Side-chain substitutions in a minibinder for a DUF2147 domain

The target was a DUF2147 domain-containing protein from Rhodobacterales.

Target sequence: MKQLATLFLISLFAACPALADPIEGLWRTAPDDHGDVGFIRVGSCGESYCGVLERAENAQGKAIQPDTLGRKIVWNLTHSDSNEYKGRIYAPDRDKEYMSKLELSGDRISVNGCVLGGLICRNGGQWTREE

Starting binder sequence: PPNGFFNFGNEGFAAEAIRDLARRQARTEAEAERYARQIQRLHREYDRRVARMDREVARLLAQGMGPAEARRLRERMAERLIAEFSRRLHRIFQ

Structure prediction before any mutation:
Amino acid sequence: MKQLATLFLISLFAACPALADPIEGLWRTAPDDHGDVGFIRVGSCGESYCGVLERAENAQGKAIQPDTLGRKIVWNLTHSDSNEYKGRIYAPDRDKEYMSKLELSGDRISVNGCVLGGLICRNGGQWTREE
Amino acid sequence: PPNGFFNFGNEGFAAEAIRDLARRQARTEAEAERYARQIQRLHREYDRRVARMDREVARLLAQGMGPAEARRLRERMAERLIAEFSRRLHRIFQ
Repeated sequence: MKQLATLFLISLFAACPALADPIEGLWRTAPDDHGDVGFIRVGSCGESYCGVLERAENAQGKAIQPDTLGRKIVWNLTHSDSNEYKGRIYAPDRDKEYMSKLELSGDRISVNGCVLGGLICRNGGQWTREE
Repeated sequence: PPNGFFNFGNEGFAAEAIRDLARRQARTEAEAERYARQIQRLHREYDRRVARMDREVARLLAQGMGPAEARRLRERMAERLIAEFSRRLHRIFQ
């Protein structure tokens, strides 16, 4: 019986563990006017990243059940520069979405919203990594 | 419900973003107010133009355009729209 020599071609690729994108994780939002905070789970969503409101807490750190629980808060996030992501952000108190530019620096995300297709932007706060 | 995902300010996010830009460009408060009014009109027109663009893309999808082709078309249309509005915004400050 002749053995085929093609069985060793797979050994040319050392398996590197896939590293999660730095944007992935659980992110704690800035508190709102009532002291409430959200926890946004950011992960892969097809060829982009999205963030879902996984849980929320009041100012005393007690769990709350807002209507937005389980909703996508950020989506279509893709790299636009080394530490910059562009996508969309939902504003529940306005029931509107905006273009967003997220700038990652270590365990912080600077959250910017934009109008006029990105020509006019304003910083909307900072998220901190919880996980 | 939590709204701390993004700080919108007292007058709403778009209005505050426009005011910030107008104040950076203006020499006086009166000029900043004029710029802000002009930019706000431009912003409302941009939103109407985007809504029109999205209706056209939806129509093409309903007529059988492939989703990937529709996405690329929307990207090209949006790029042209942004370029137009960039020039119009720049003219306000001249």

All structures and all gains or losses in binding were computational predictions, and none was checked by experiment.

The first variant, F5Y/I18K, scored level with the starting design, which remained the baseline. In the binder's N-terminal loop, Phe5 had packed against target Thr29, Gly38, Leu53, Ile73 and Pro92. Tyrosine kept only Leu53 and Pro92 but hydrogen-bonded to target Thr68, perhaps offsetting the lost packing. Position 18, in the first helix, only grazed target Ile120 with either side chain.

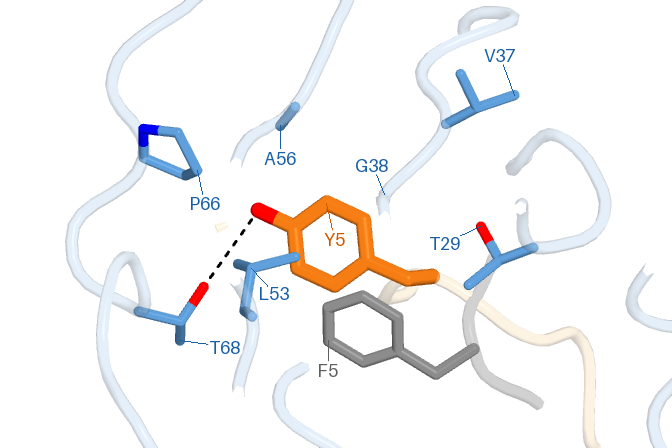
F5Y near target Leu53 and Thr68, with the old side chain in gray, the new one in orange and target residues in blue. These views use one predicted model apiece and draw its polar contacts as dashes; a bond that most other predictions lack is treated as absent in the text.

E16K/Y46A underperformed the baseline by a wide margin in silico. Lysine in the first helix replaced Glu16's salt bridge to target Arg122 with a pairing of like charges. In the second helix, Tyr46 had covered target Leu116 and Gly117, whereas alanine reached only Leu116. Either change could have been costly.

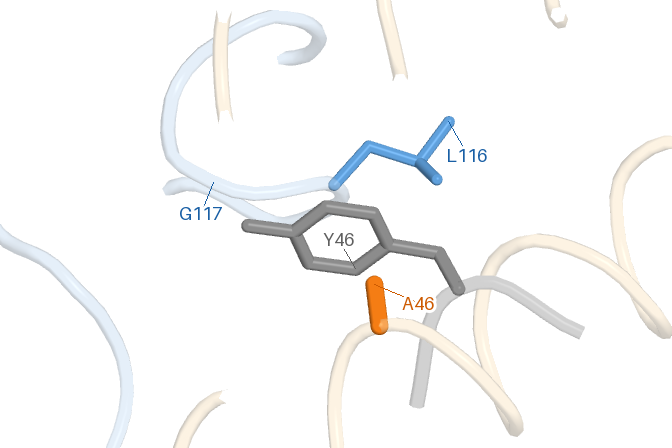
Y46A beside target Leu116 and Gly117.

F5H left predicted affinity essentially unchanged and was not retained. The smaller, more polar ring kept target Thr29, Ile73 and Pro92 but lost Gly38 and Leu53, while the backbone of binder Glu11 gained a hydrogen bond to target Arg94. In this pose, the site apparently did not require phenylalanine.

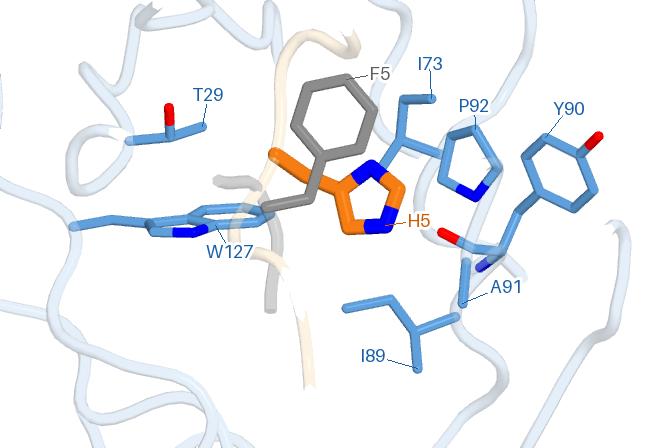
F5H among target Thr29, Ile73 and Pro92.

F5Y/A14I also scored about the same as the baseline. This time Tyr5 preserved the phenylalanine's packing while bonding to target Thr68. In the first helix, Ala14 had only brushed target Val115, and isoleucine packed against both Val115 and Tyr98. These added contacts brought no predicted benefit, and neither substitution was kept.

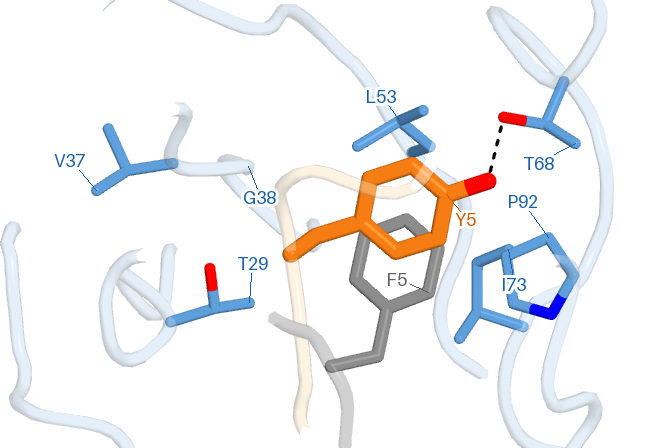
F5Y with target Leu53, Thr68, Ile73 and Pro92.

Predicted binding was weaker for E16D/A17Y. The shorter Asp16 kept the salt bridge to target Arg122 but no longer packed against it. Where Ala17 had made little contact, tyrosine lay against target Gly113, Ile120, Cys121 and Arg122 and hydrogen-bonded to the Gly113 backbone. The richer contacts did not explain the decline.

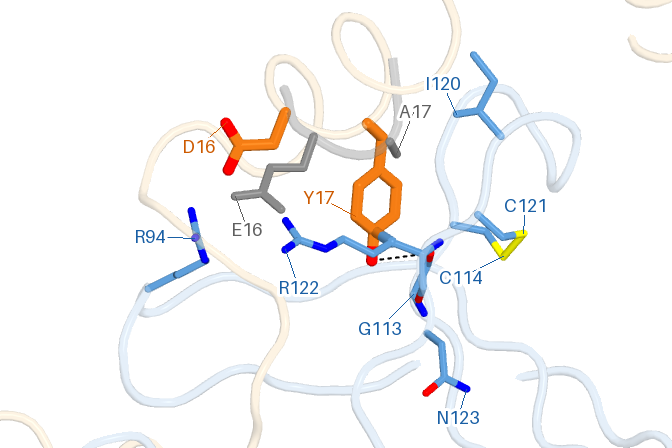
A17Y and E16D near target Gly113, Ile120 and Arg122.

F5M/E16D was predicted to be harmless, though no improvement. Flexible, nonpolar methionine preserved most of Phe5's packing, and its backbone bonded to target Trp127. Asp16 touched target Arg122 without a salt bridge, which suggested that this ion pair was dispensable and cast suspicion on Tyr17 in the preceding variant.

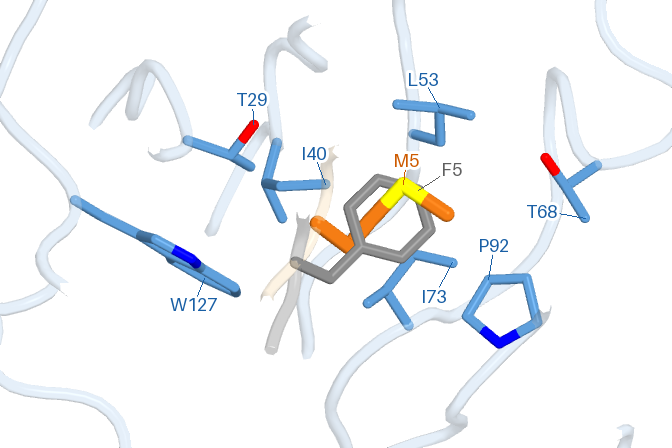
F5M among target Thr29, Leu53, Ile73 and Trp127.

A17W scored on a par with the starting design, which stayed the baseline. Unlike alanine, the indole spread across target Tyr98, Gly113, Cys114, Val115 and Arg122. Binder Phe13 meanwhile lost Gly113 and Arg122, so one aromatic side chain may simply have taken over surface from another.

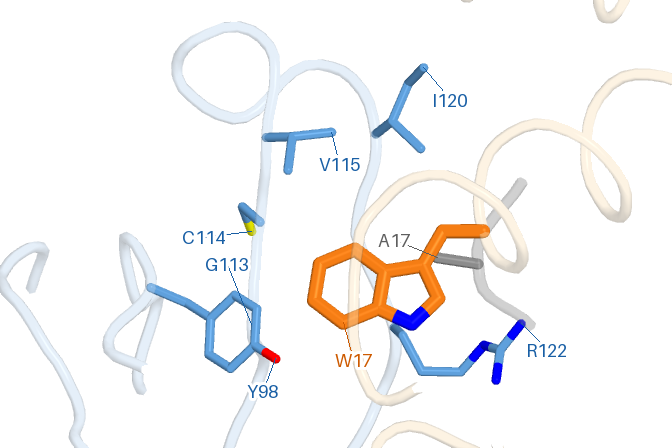
A17W against target Tyr98, Val115 and Arg122.

F6N/I82V outperformed the starting design in silico and became the baseline. Phe6 had packed on target Ile89, Val111 and Gly124, whereas Asn6 made a backbone-to-backbone hydrogen bond with Gly124. In the third helix, valine kept Ile82's contact with target Leu119 but lost Gly117. The pose shifted: binder Pro1 and Asn3 gained target Pro92, Pro2 gained Val37, and Phe5 left Thr29 and Leu53 for the patch Phe6 had vacated. This reseating of the loop may have produced the gain, although neither substitution was tested alone.

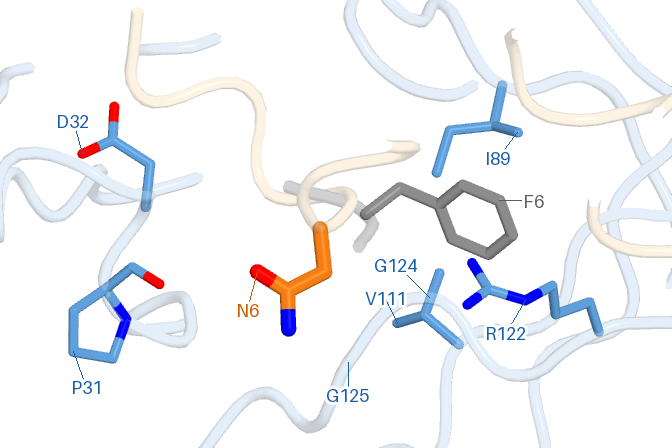
F6N near target Ile89, Val111 and Gly124.

With F5S/N10Q, predicted affinity decreased. Phe5 had been resting on target Ile89, Ala91, Val111, Gly113 and Gly124, and the backbone of Asn10, in the same loop, had bonded to target Arg94. Neither replacement made a stable contact. Serine was probably too small and polar for that hydrophobic patch, though Gln10 may have shared the blame.

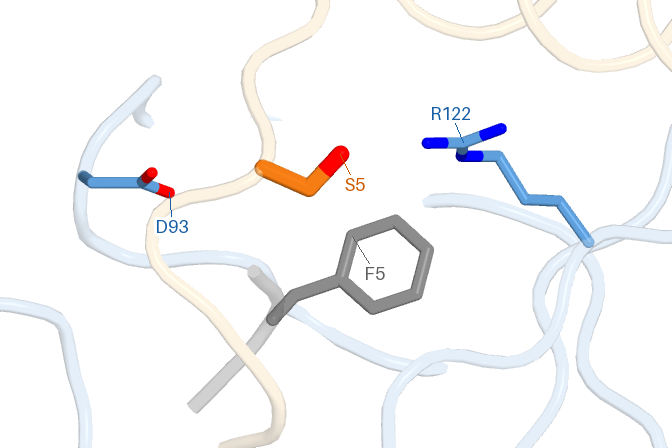
F5S with target Asp93 and Arg122, the old binder superimposed on the new pose.

Y46V scored far below the baseline. Like alanine earlier, valine touched target Leu116 but not Gly117, and binder Pro1 also lost target Pro92. Glycine leaves its backbone exposed for a flat ring to lie against, which a short, branched side chain presumably could not do. The loss of Tyr46 could thus have accounted for the E16K/Y46A result as well.

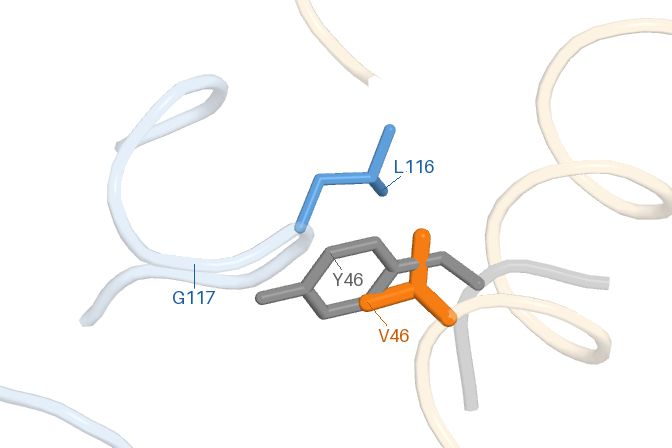
Y46V beside target Leu116 and Gly117.

L21Y strengthened predicted binding and was carried forward. Both leucine and tyrosine at this first-helix position packed on target Ile120, so no new partner explained the gain. The broader ring may have covered the isoleucine more fully.

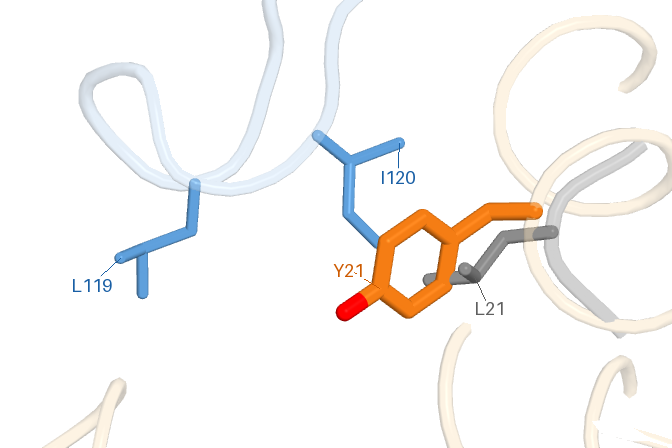
L21Y next to target Leu119 and Ile120.

G12P/Y21L was predicted to be very harmful. Leu21 still touched target Ile120, but it undid the previous gain. Position 12, just before the first helix, had little target contact as either glycine or proline. Proline restricts the backbone, however, which may explain why binder Asn10 lost its hydrogen bond to target Arg94. A restored salt bridge from binder Glu16 to target Arg122 did not compensate.

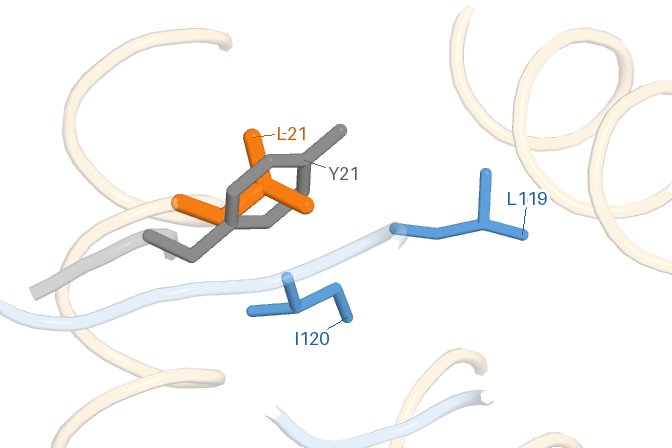
Y21L next to target Leu119 and Ile120.

Y21L/H43A likewise fell far below the baseline in silico. Position 21 again kept target Ile120, while in the second helix His43's contact with target Val115 gave way to an alanine contact with Leu116. The drop was more pronounced than the earlier gain from Tyr21, hinting that the histidine's coverage of Val115 also mattered.

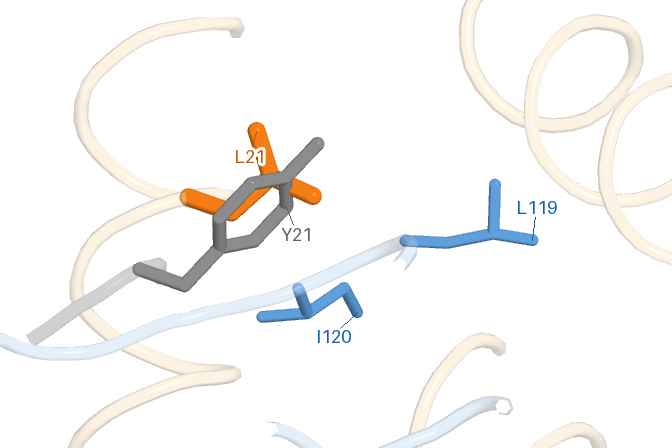
Y21L with target Ile120 and neighboring Leu119.

E16I/Y46F made no appreciable difference to predicted affinity and was set aside. Glu16 had no salt bridge in this baseline, and isoleucine packed on target Arg122 just as it had. Phenylalanine preserved Tyr46's contacts with target Leu116 and Gly117, suggesting that the ring mattered more than the hydroxyl.

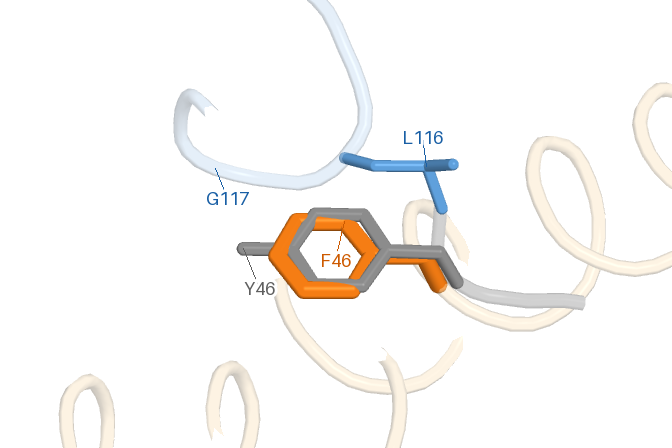
Y46F beside target Leu116 and Gly117.

N6S/E16I scored above the baseline and replaced it. Ile16 again lay against target Arg122, whose long aliphatic stem can accommodate a nonpolar neighbor. Ser6 gave up Asn6's backbone bond to target Gly124 and packed on Pro92, while binder Asn7 gained packing on target Asp32 and Asp33 and a hydrogen bond to the Asp33 backbone. Serine was a plausible source of the gain, since E16I had been in a neutral variant, but similar loop contacts had appeared there too, leaving the cause uncertain.

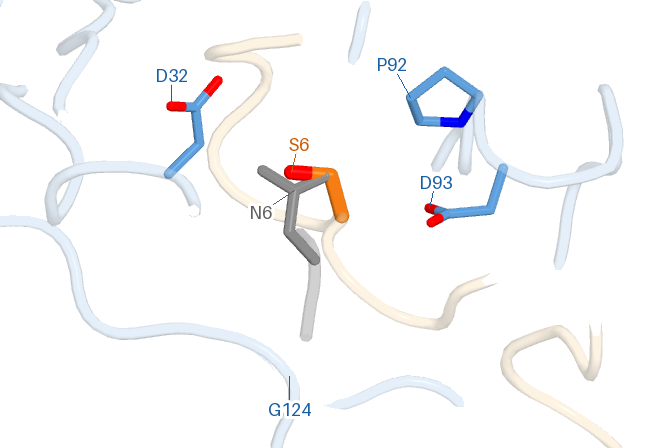
N6S among target Asp32, Pro92, Asp93 and Gly124.

F5L/R24Y underperformed the new baseline in silico. Leucine kept target Ile89 and gained Tyr98 but lost Phe5's contacts with Ala91, Gly113 and Gly124. Nearby, binder Asn3 and Gly4 lost their hydrogen bonds to target Thr68 and Trp127. Arg24, in the first helix, had only skimmed target Cys121, and tyrosine found no lasting partner, so a poorer fit at position 5 seemed the likelier cause.

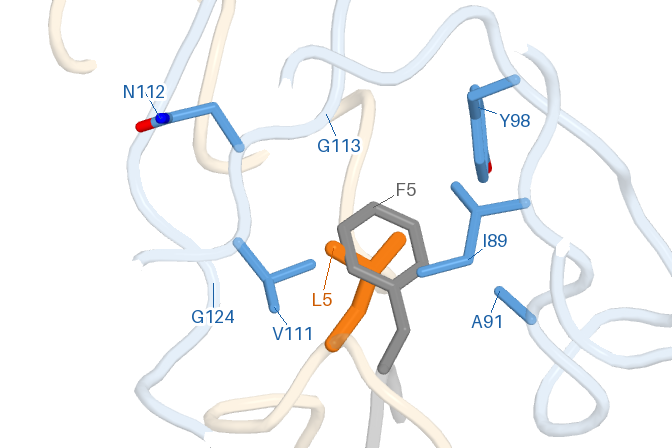
F5L near target Ile89, Ala91, Tyr98 and Gly124.

A17Q sharply decreased predicted affinity. Glutamine kept alanine's packing on target Arg122 and added a hydrogen bond to the Gly113 backbone, but binder Asn3 came away from target Thr68 and Ile73. Size alone was an unlikely explanation, because tryptophan had been tolerated in the earlier pose. Both tyrosine and glutamine had directed a polar group at Gly113, where the bond may not have repaid the cost of shedding water.

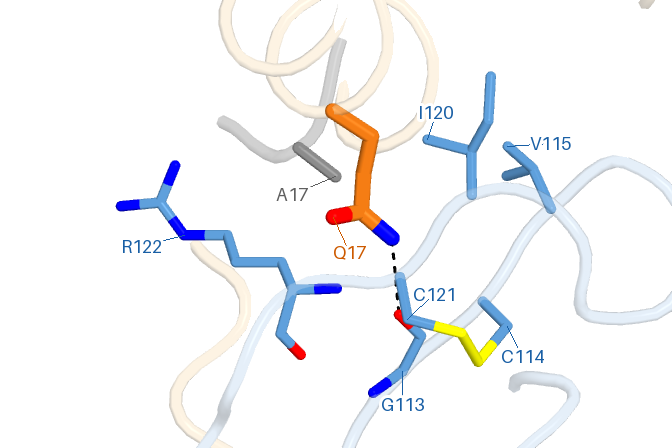
A17Q near target Gly113 and Arg122.

For P1N/P2R, predicted binding was much weaker. Pro1 had packed on target Pro92, and Pro2 on Asp36, Val37 and Pro66. Asn1 merely grazed target Asp67, and Arg2 lay against His34. The pose shifted, with binder Gly4 losing target Trp127 and Phe5 losing Ile89. The rigid, nonpolar prolines had probably helped hold the loop in place, though their separate roles were not resolved.

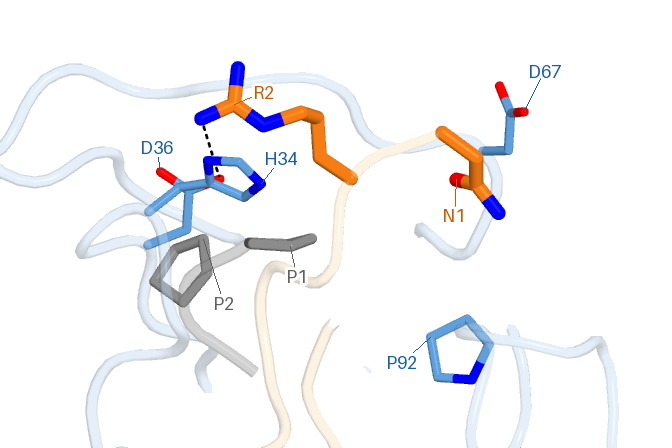
P1N and P2R with target His34, Asp36, Asp67 and Pro92, the old binder superimposed on the new pose.

N3M scored far below the baseline. Asn3 had hydrogen-bonded to target Thr68 while packing on Ile73 and Pro92. Methionine, lacking the amide, settled on target Asp36, Val37 and Ala56 instead. Binder Pro2, Gly4 and Phe5 lost target Pro66, Trp127 and Ala91, respectively, suggesting that asparagine had positioned the surrounding loop.

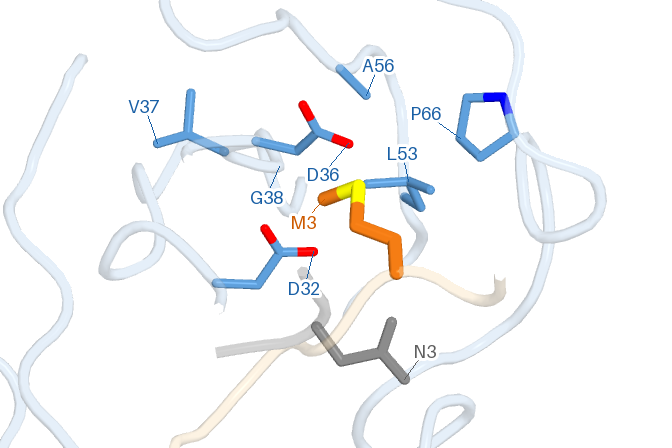
N3M near target Asp36, Val37 and Ala56, the old binder superimposed on the new pose.

The best design overall was therefore the baseline established by N6S/E16I. It differed from the starting design by F6S/E16I/L21Y/I82V and had much stronger predicted binding, with a confidently modelled interface.

Final binder sequence: PPNGFSNFGNEGFAAIAIRDYARRQARTEAEAERYARQIQRLHREYDRRVARMDREVARLLAQGMGPAEARRLRERMAERLVAEFSRRLHRIFQ

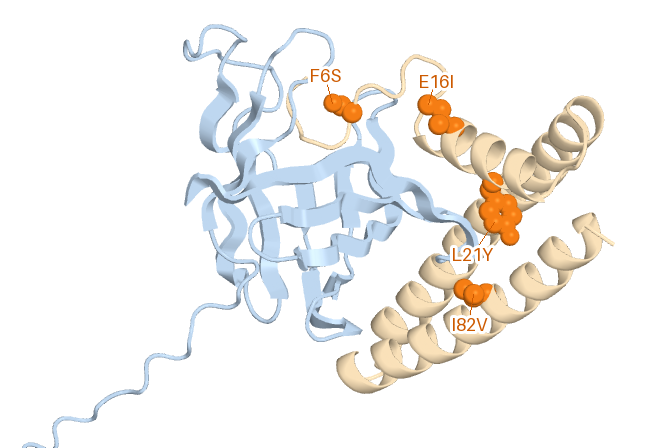
The final complex, with the target in pale blue, the binder in pale orange and side chains that differ from the start as orange spheres.

Taken together, the predictions favored a binder that seats its N-terminal loop closely on this target. They supported prolines at positions 1 and 2 against target Pro92 and Val37, asparagine at 3 bonded to Thr68, and phenylalanine at 5 over Ile89, Ala91, Gly113 and Gly124. A small polar residue suited position 6, and the backbone of binder residues 7 to 10 hydrogen-bonded to target Asp93 and Arg94.

Along the helices, the predictions favored an aromatic ring at 46 over target Leu116 and Gly117, tyrosine at 21 on Ile120, and probably histidine at 43 on Val115. Binder Phe13 covered target Tyr98, Asp20 paired with Arg122, and Val82 and Ser86 met Leu119, although none of these was tested in isolation. Position 16 accepted isoleucine in place of an acid, and nothing tried at 17 improved on alanine. The changes to avoid, by these predictions, were shortening residue 46, putting methionine at 3 or glutamine at 17 and, less certainly, replacing the terminal prolines, shrinking Phe5 in the final pose or placing proline at 12. Added contacts often brought no predicted gain, particularly when they displaced existing ones.